Mutational analysis of a nanobody against a Saprospirales copper chaperone

The starting design is a 116-residue nanobody (VHH) that sits against a copper chaperone from a Saprospirales bacterium, using its three CDR loops and part of its framework. No binder here has been made or tested; all structures and binding effects are computed.

Target sequence: MKSIILFFSIIAMGFSANAQYDHFSVRVDGLGCSFCAYGIESKFNELDGIKDIEVDLSSGTVTYKVSAGMEMDYELVKKMVDEAGYTTISVAIERADGTSGEYKVKKASDEAKMREASVKVYGNCGMCKDRIEKAALSVRGVESAKWDAESQTLEVIYNADRTNLNRVHRAVARVGHDTDEVTARDRVYNNLQECCKYERRD

Starting design: QVQLQESGGGLVQAGGSLRLSCAASGNSISNWPVGWYRQAPGKEREFVAGIRGTIPVYADSVKGRFTISRDNAKNTVYLQMNSLKPEDTAVYYCAAYDTDEGYEYWGQGTQVTVSS

Co-folded model of the target and the binder:
């Protein structure tokens, strides 16, 4: 369920003997600006024992490992993220003893305002999927975005108090993909790789 | 629809100071992360300083010498550059990130030249 890549080194070692580290995957809201990686890395590096910090700005994810003896929990992670000026969406922890869990940081009002929606997004291929999903996820308040090329449908989960579907439509169009509500600018669409181009509606 | 305009660059002797401004028009950037970046000839653009809300972040190479600040009433972010070195010579760009739309706007850049 979590990115298999993030957990493969943990699972691939698959041995109690190599289990000296807990592995963390933290989804962070608002982590999309060009300097965001630097800011959050600087904060996490203030704590001794955190190793191998990586920031994926396209998914808003921070991954790292910690010596099992530290017993870092999600509340400390949330505190560090807050102090860096960001908001934690979720913390996935794989402990050295093989136990794991995912903690979604919830506010009662946030959960009550979550909405699911389907958005028609035109595209052809796996590169389209990656581009479309990243664009939708860059919108603050979008929790999940999954696009299917066959149905040309983007399934979005978002916080209606922080965003709306129009922002998702515009974000996807901004990267070159038409939706049923918003047409991408011709210049951006024409600069897509050929495998990503499709017959546009007129 | 945000336009960013840098100003305040120029020629200065080593040890001197400059204050760069990044003025925004078209929309407020008061809640937006804003960063300063620089690019020297033949080099890749590198991060200099950023501000998110009231929280500043600095590259190690400028920490203690540069100060980022924002004036929301003027829709402007500033970079105070003190104790300038020839190595600080570059085109300086500001960028503001619209977290609600998931989009980053960039200015055109301002030249800073530090003579030895």
């Amino acid at each position: 369920m979590k990115s298999i890549i993030l957990f493969f080194s943990i699972i691939a070692m698959g041995f109690s003997a190599n289990a000296q580290y807990d592995h963390f995957s933290v989804r962070v809201d608002g982590l999309g600006c060009s300097f965001c990686a630097y800011g959050i890395e600087s904060k996490f590096n203030e704590l001794d024992g955190i190793k191998d910090i990586e920031v994926d700005l396209s998914s808003g994810t921070v991954t790292y490992k910690v010596s099992a003896g530290m017993e870092m929990d999600y509340e400390l992670v949330k505190k560090m993220v807050d102090e860096a000026g960001y908001t934690t969406i979720s913390v996935a922890i794989e402990r050295a003893d093989g136990t794991s869990g995912e903690y979604k940081v919830k506010k009662a009002s946030d959960e009550a305002k979550m909405r699911e929606a389907s958005v028609k997004v035109y595209g052809n291929c796996g590169m389209c999927k990656d581009r479309i999903e990243k664009a939708a996820l860059s919108v603050r308040g979008v929790e999940s975005a999954k696009w299917d090329a066959e149905s040309q449908t983007l399934e979005v989960i978002y916080n209606a108090d922080r965003t709306n579907l129009n922002r998702v439509h515009r974000a996807v169009a901004r990267v070159g993909h038409d939706t049923d509500e918003v047409t991408a600018r011709d210049r951006v669409y024409n600069n897509l790789q050929e495998c990503c181009k499709y017959e546009r509606r007129d | 629809q945000v336009q960013l305009q840098e100003s305040g660059g120029g020629l200065v002797q080593a040890g001197g100071s400059l204050r760069l401004s990044c003025a925004a028009s078209g929309n407020s950037i008061s809640n937006w992360p804003v960063g300063w970046y620089r690019q020297a000839p033949g080099k890749e653009r590198e991060f200099v300083a950023g501000i998110r809300g009231t929280i500043p972040v600095y590259a190690d190479s400028v920490k203690g010498r540069f100060t980022i600040s924002r004036d929301n009433a003027k829709n402007t972010v500033y970079l105070q550059m003190n104790s300038l070195k020839p190595e600080d010579t570059a085109v300086y760009y500001c960028a503001a990130y619209d977290t609600d739309e998931g989009y980053e706007y960039w200015g055109q850049g301002t030249q800073v030249t530090v003579s030895s």

Numbering is sequential along each chain, and residues belong to the binder unless marked as the target's. Pro33 of CDR1 and framework residues Tyr37 and Phe47 surround target Phe35. In CDR2, Val57 lies against target Tyr38 and Gly39, and Arg52 reaches the target loop at Gly85 and Tyr86. In CDR3, Tyr97 covers target Gly32 and Cys33, Glu104 hydrogen-bonds to target Ser34, and Asp100 and Glu101 form salt bridges to a basic patch made of target Arg167, Arg170 and Arg174. Each step mutates the working design, the best one so far.

1. Adding G50Y/I51V to the binder is predicted to tighten binding. In CDR2, Gly50 only grazes target Phe35, whereas Tyr50 packs against target Phe35 and Gly39 and hydrogen-bonds to target Tyr86. Val51 loses the marginal contact of Ile51 with target Phe35. The new ring probably fills space left empty by glycine, although the two mutations are not tested apart. This variant becomes the working design.

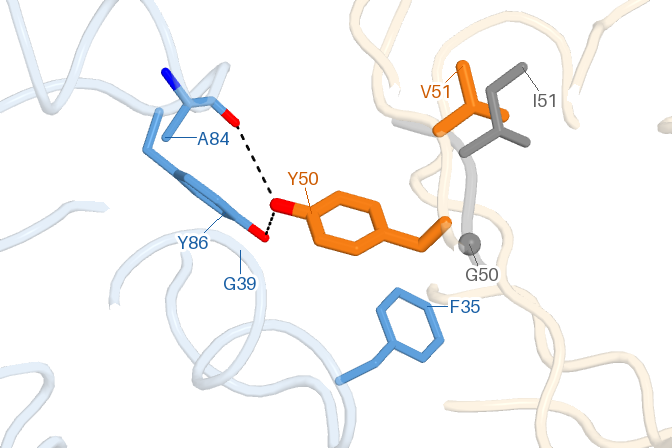
G50Y/I51V near target Phe35, Gly39 and Tyr86, with old side chains gray, new ones orange and target residues blue. These views use one predicted model apiece and draw its polar contacts as dashes; some don't hold up in repeat predictions, and the text doesn't count them.

2. With V34W/D100Y in the binder, modelled affinity falls sharply. Val34 of CDR1 lies at the edge of target Phe35, and Asp100 pairs with target Arg167. The variant cannot be placed reliably, but tyrosine lacks the charge for that salt bridge, and tryptophan may crowd the binder's fold.

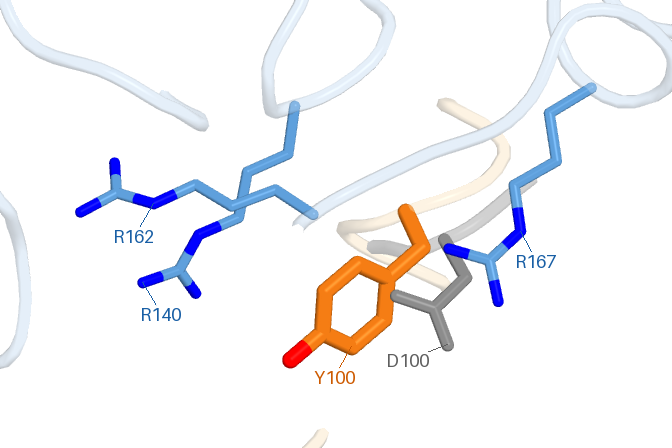
D100Y beside target Arg140, Arg162 and Arg167.

3. Predicted affinity for the Y50K/T99N/Y103N variant drops steeply. The mutations remove the ring lying on target Phe35, replace the CDR3 threonine touching target Arg140, and shorten the CDR3 side chain resting on target Arg174. No dependable complex emerges, so lost packing is only a plausible explanation.

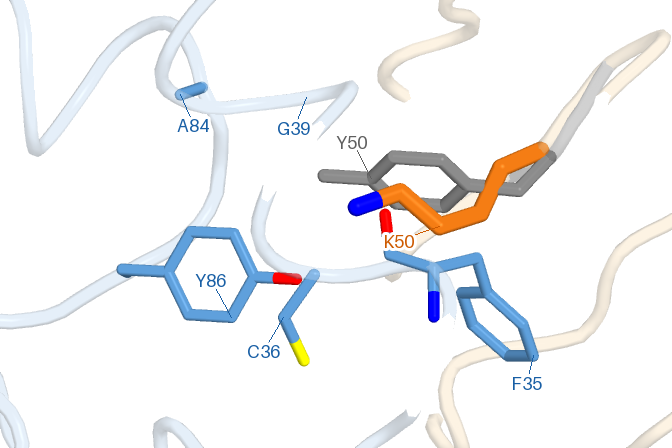
Y50K, overlaid on the working design's pose, near target Phe35, Gly39 and Tyr86.

4. Introducing I55F/Y103N is expected to weaken binding. Phe55 in CDR2, like the isoleucine before it, only brushes target Glu83 and Gly85. Asn103 loses the contact of Tyr103 with target Arg174, suggesting that a broad ring suits this arginine better than a short amide. Elsewhere, Tyr37 loses its hydrogen bonds to target Ser34 and Phe47 its packing on target Phe35, which may also contribute.

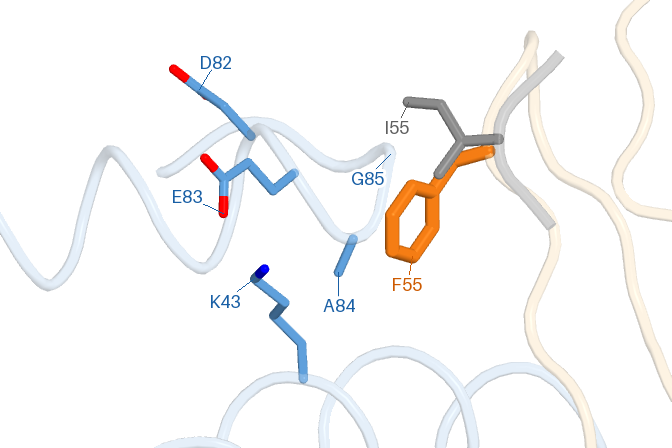
I55F near target Glu83, Ala84 and Gly85.

5. When V34I/G102R/E104D is put into the binder, computed affinity falls markedly. Beforehand, Val34 skims target Phe35, Gly102 lies close to target Ser138, Val139 and Arg174, and Glu104 bonds to target Ser34. The new binding mode is uncertain; arginine may be too large for the glycine's place, and aspartate too short to reach the serine.

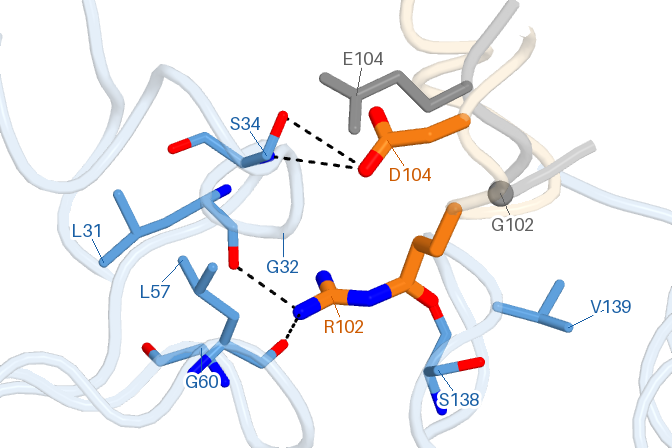
G102R/E104D near target Ser34, Ser138 and Val139.

6. Predicted affinity for Y50Q/T99W/E101Q is much lower. Gln50 gives up the aromatic surface facing target Phe35, Trp99 adds bulk where threonine meets target Arg140, and Gln101 removes a charge paired with target Arg167, Arg170 and Arg174. Without a reliable pose, the structural cause remains open.

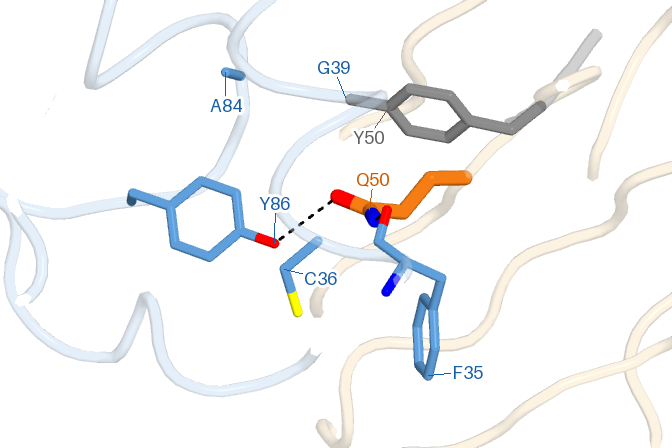
Y50Q beside target Phe35, Gly39 and Tyr86.

7. Adding P33K/T99N/Y103G is expected to make binding far weaker. The original residues rest on target Phe35, Arg140 and Arg174, respectively, and the variant finds no convincing orientation. A long, charged lysine may be a poor substitute for compact proline against an aromatic ring, and glycine offers the arginine no side chain.

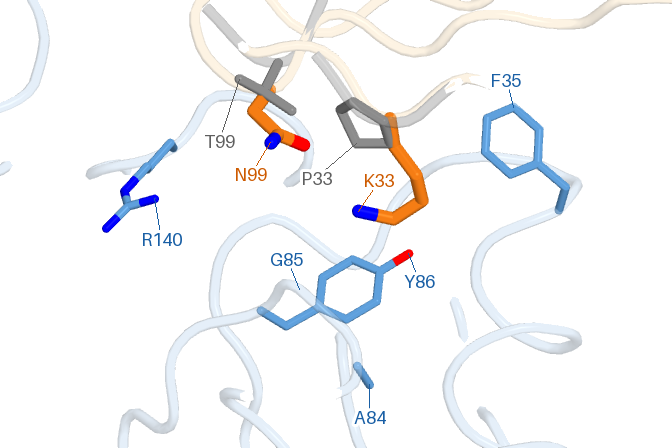
P33K/T99N near target Phe35, Tyr86 and Arg140.

8. Once E101Y/E104W is introduced, modelled affinity declines steeply. Aromatic residues replace the glutamates that engage the target's basic patch and target Ser34. Their contacts cannot be assigned, but the result suggests that added surface does not compensate for lost carboxylates here.

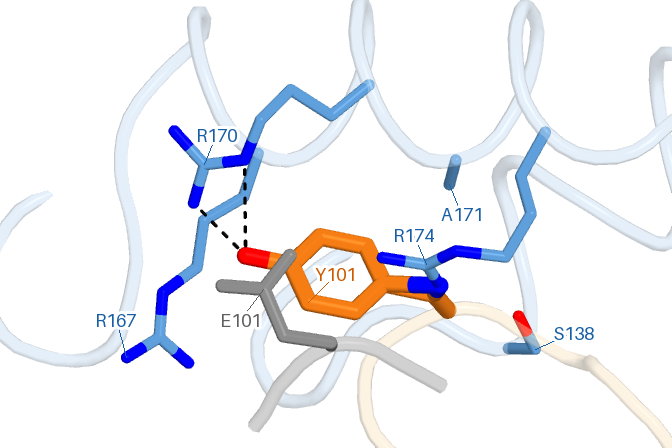
E101Y facing target Arg167, Arg170 and Arg174.

9. Predicted affinity for the D100L/E101D/E104L variant goes down sharply. The leucine side chains can form neither the salt bridge of Asp100 to target Arg167 nor the hydrogen bonds of Glu104 to target Ser34. Asp101 keeps its charge but has less reach toward the target arginines. The complex is poorly defined, consistent with a loss of polar anchors.

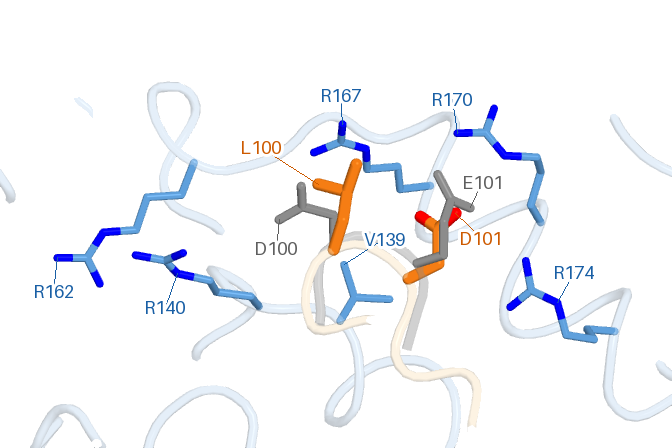
D100L/E101D, overlaid on the working design's pose, near target Arg167, Arg170 and Arg174.

10. Adding A95Y/Y97L/E104S is predicted to weaken binding greatly. In the working design's CDR3, Ala95 just reaches target Phe35, Tyr97 covers target Gly32 and Cys33 while bonding to the backbone of target Ser138, and Glu104 holds target Ser34. No trustworthy pose results; crowding at position 95 and shortened reach at 97 and 104 are possible causes.

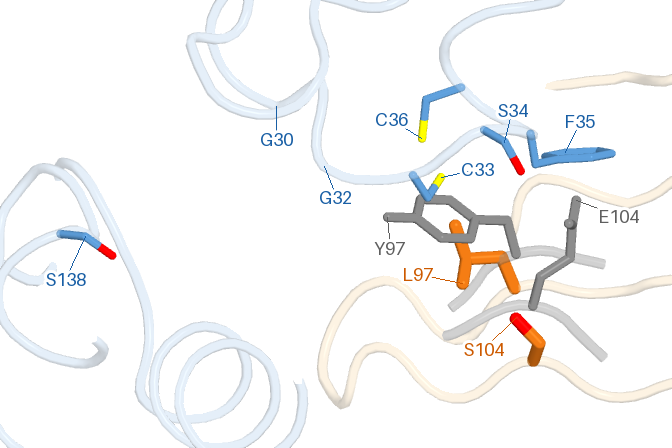
Y97L/E104S near target Gly32, Cys33 and Ser34.

11. With G35D/Y50L in place, computed affinity falls a long way. Gly35 of CDR1 borders target Phe35, so aspartate could bury a charge beside a nonpolar ring. Leu50 remains hydrophobic but lacks the hydroxyl that bonds to target Tyr86. The variant's placement is too uncertain to support either explanation directly.

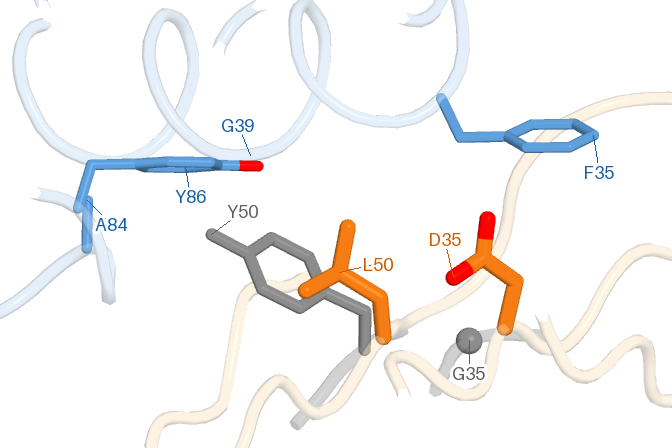
G35D/Y50L near target Phe35, Gly39 and Tyr86.

12. Predicted affinity for P33S/R52M/I55F stays about the same. Ser33 retains the proline's contact with target Phe35. Met52 still lies against target Gly85 and Tyr86 but loses the arginine's hydrogen bond to the backbone there, while position 55 goes from marginal contact to packing on target Ala84. Gains and losses may cancel, and the step 1 variant remains the working design.

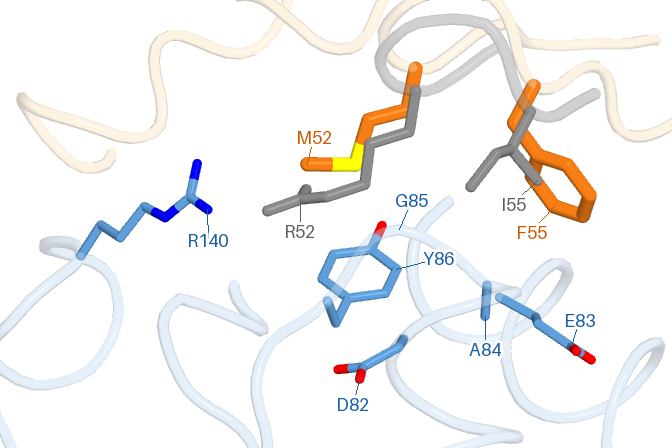
R52M/I55F beside target Ala84, Gly85 and Tyr86.

13. Introducing R52E/G102N is expected to make binding much weaker. Arg52 donates a hydrogen bond to the backbone of target Gly85, which a charged glutamate cannot do. Asn102 adds a side chain where glycine passes close to target Ser138 and Val139. Either could be responsible, and no clear binding mode is found.

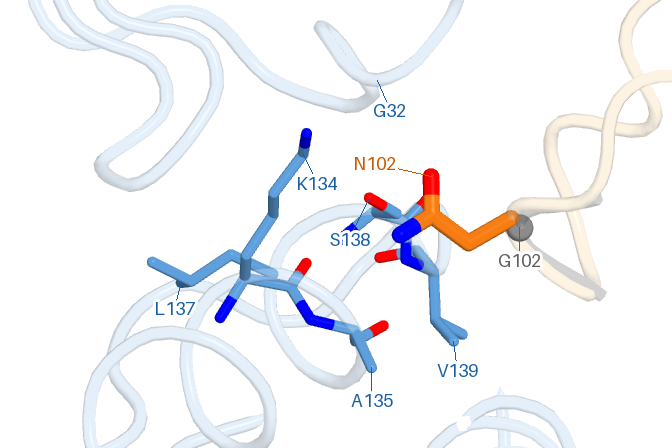
G102N, overlaid on the working design's pose, near target Ser138 and Val139.

14. When R52N/Y58F/T99D is put into the binder, predicted affinity rises sharply. Asp99 exchanges the threonine's packing and backbone hydrogen bond with target Arg140 for a salt bridge to target Arg167, which Glu101 releases. Asn52 keeps the hydrogen bond to target Gly85 without the arginine's packing. Phe58 of CDR2 grazes target Ser42, whereas Tyr58 has no steady contact. Pro33 also gains contact with target Cys33 and Cys36, and Phe47 with target Gly39. An extra acid facing the basic patch is a plausible source of the gain, but its effect is not isolated. All three mutations join the working design.

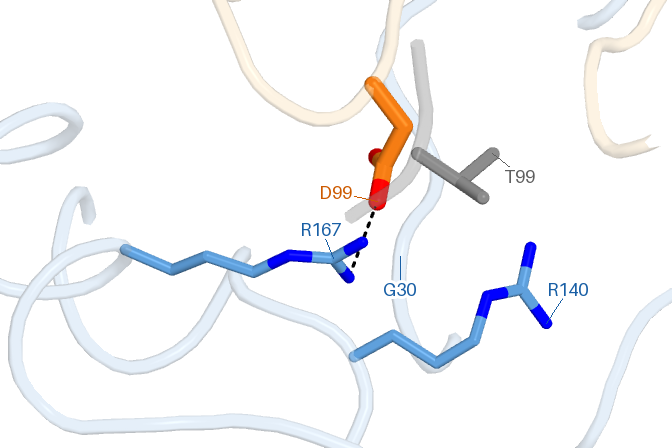
T99D near target Gly30, Arg140 and Arg167.

15. Predicted affinity for the P33S/Y50R/F58W variant is far lower. In the working design, Pro33 touches target Cys33, Phe35 and Cys36, and Phe58 is peripheral. Tyr50 now covers target Phe35, Cys36 and Gly39 and bonds to the backbone of target Ala84. The variant has no well-defined pose. Since Ser33 is tolerated in step 12, albeit in another background, a charged Arg50 at this largely nonpolar site is a likelier cause, though Trp58 cannot be excluded.

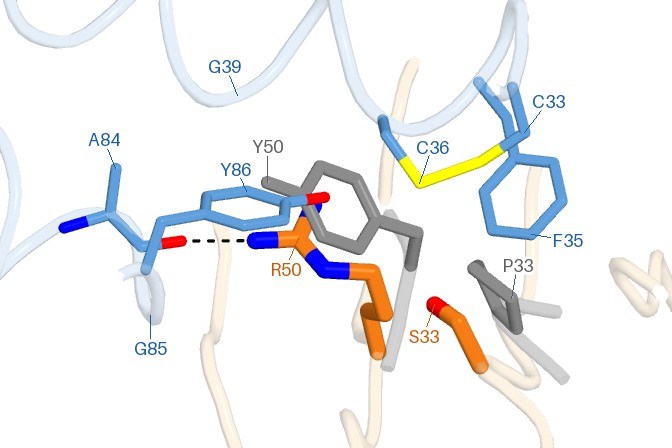
P33S/Y50R near target Cys33, Phe35, Cys36 and Ala84.

16. Adding Y50S/I55M is predicted to loosen binding greatly. Ser50 barely reaches target Phe35 and Gly39, losing the tyrosine's packing and its bond to target Ala84. Met55 keeps the isoleucine's contact with target Gly85 and adds target Glu83, while Glu101 loses its salt bridge to target Arg170. The space vacated by the ring probably outweighs any gain at the periphery.

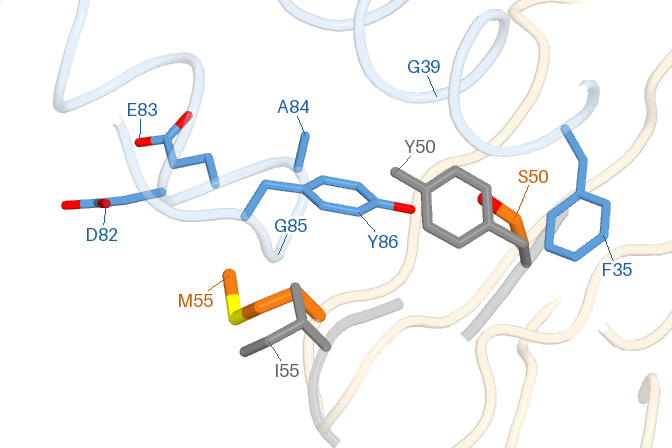
Y50S/I55M near target Phe35, Gly39, Glu83 and Gly85.

17. With Y97G/D99G in the binder, modelled affinity drops heavily. The mutations delete the ring covering target Gly32 and Cys33 and the carboxylate paired with target Arg167. Two more glycines may also make CDR3 more flexible, and the variant cannot be positioned with confidence.

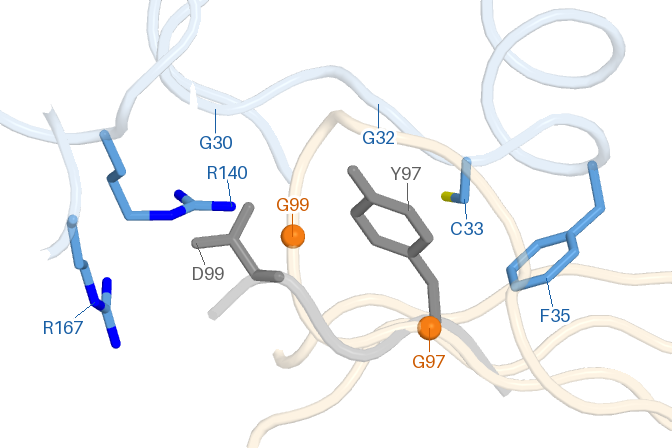
Y97G/D99G, overlaid on the working design's pose, near target Gly32, Cys33 and Arg167.

The best design overall is that of step 14, carrying G50Y/I51V/R52N/Y58F/T99D. It is predicted to bind far better than the starting design, and its interface is modelled with moderate confidence.

Final design: QVQLQESGGGLVQAGGSLRLSCAASGNSISNWPVGWYRQAPGKEREFVAYVNGTIPVFADSVKGRFTISRDNAKNTVYLQMNSLKPEDTAVYYCAAYDDDEGYEYWGQGTQVTVSS

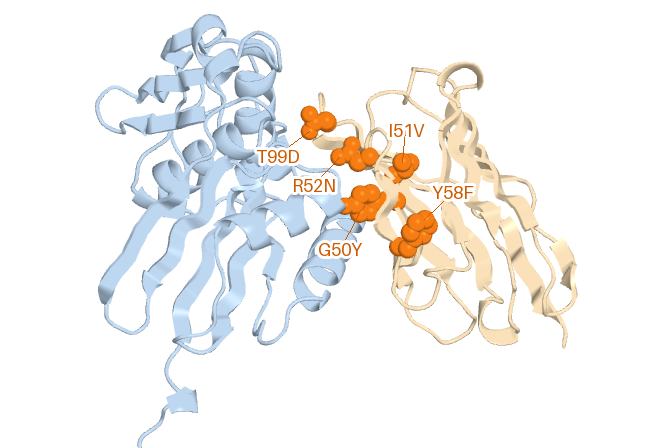
The final complex, with the target pale blue, the binder pale orange and side chains that differ from the start as orange spheres.

Against this target, the predictions favor a binder that encloses target Phe35 with aromatic and compact side chains: Tyr37, Phe47 and Tyr50, together with Pro33 and Ala95. Tyrosine appears well suited to position 50 because it both packs and hydrogen-bonds. Nearby, the favored arrangement keeps a ring at 97 over target Gly32 and Cys33, and glutamate at 104 for target Ser34. It also places acids at 99, 100 and 101 opposite the target's Arg167, Arg170 and Arg174. Position 52 seems more permissive, accepting arginine, methionine or asparagine beside target Gly85.

The predictions disfavor variants that replace Tyr50, Tyr97 or Tyr103, remove the CDR3 acids, bring charge against target Phe35, or enlarge Gly102. Because every step combines mutations, these preferences for individual positions remain inferences.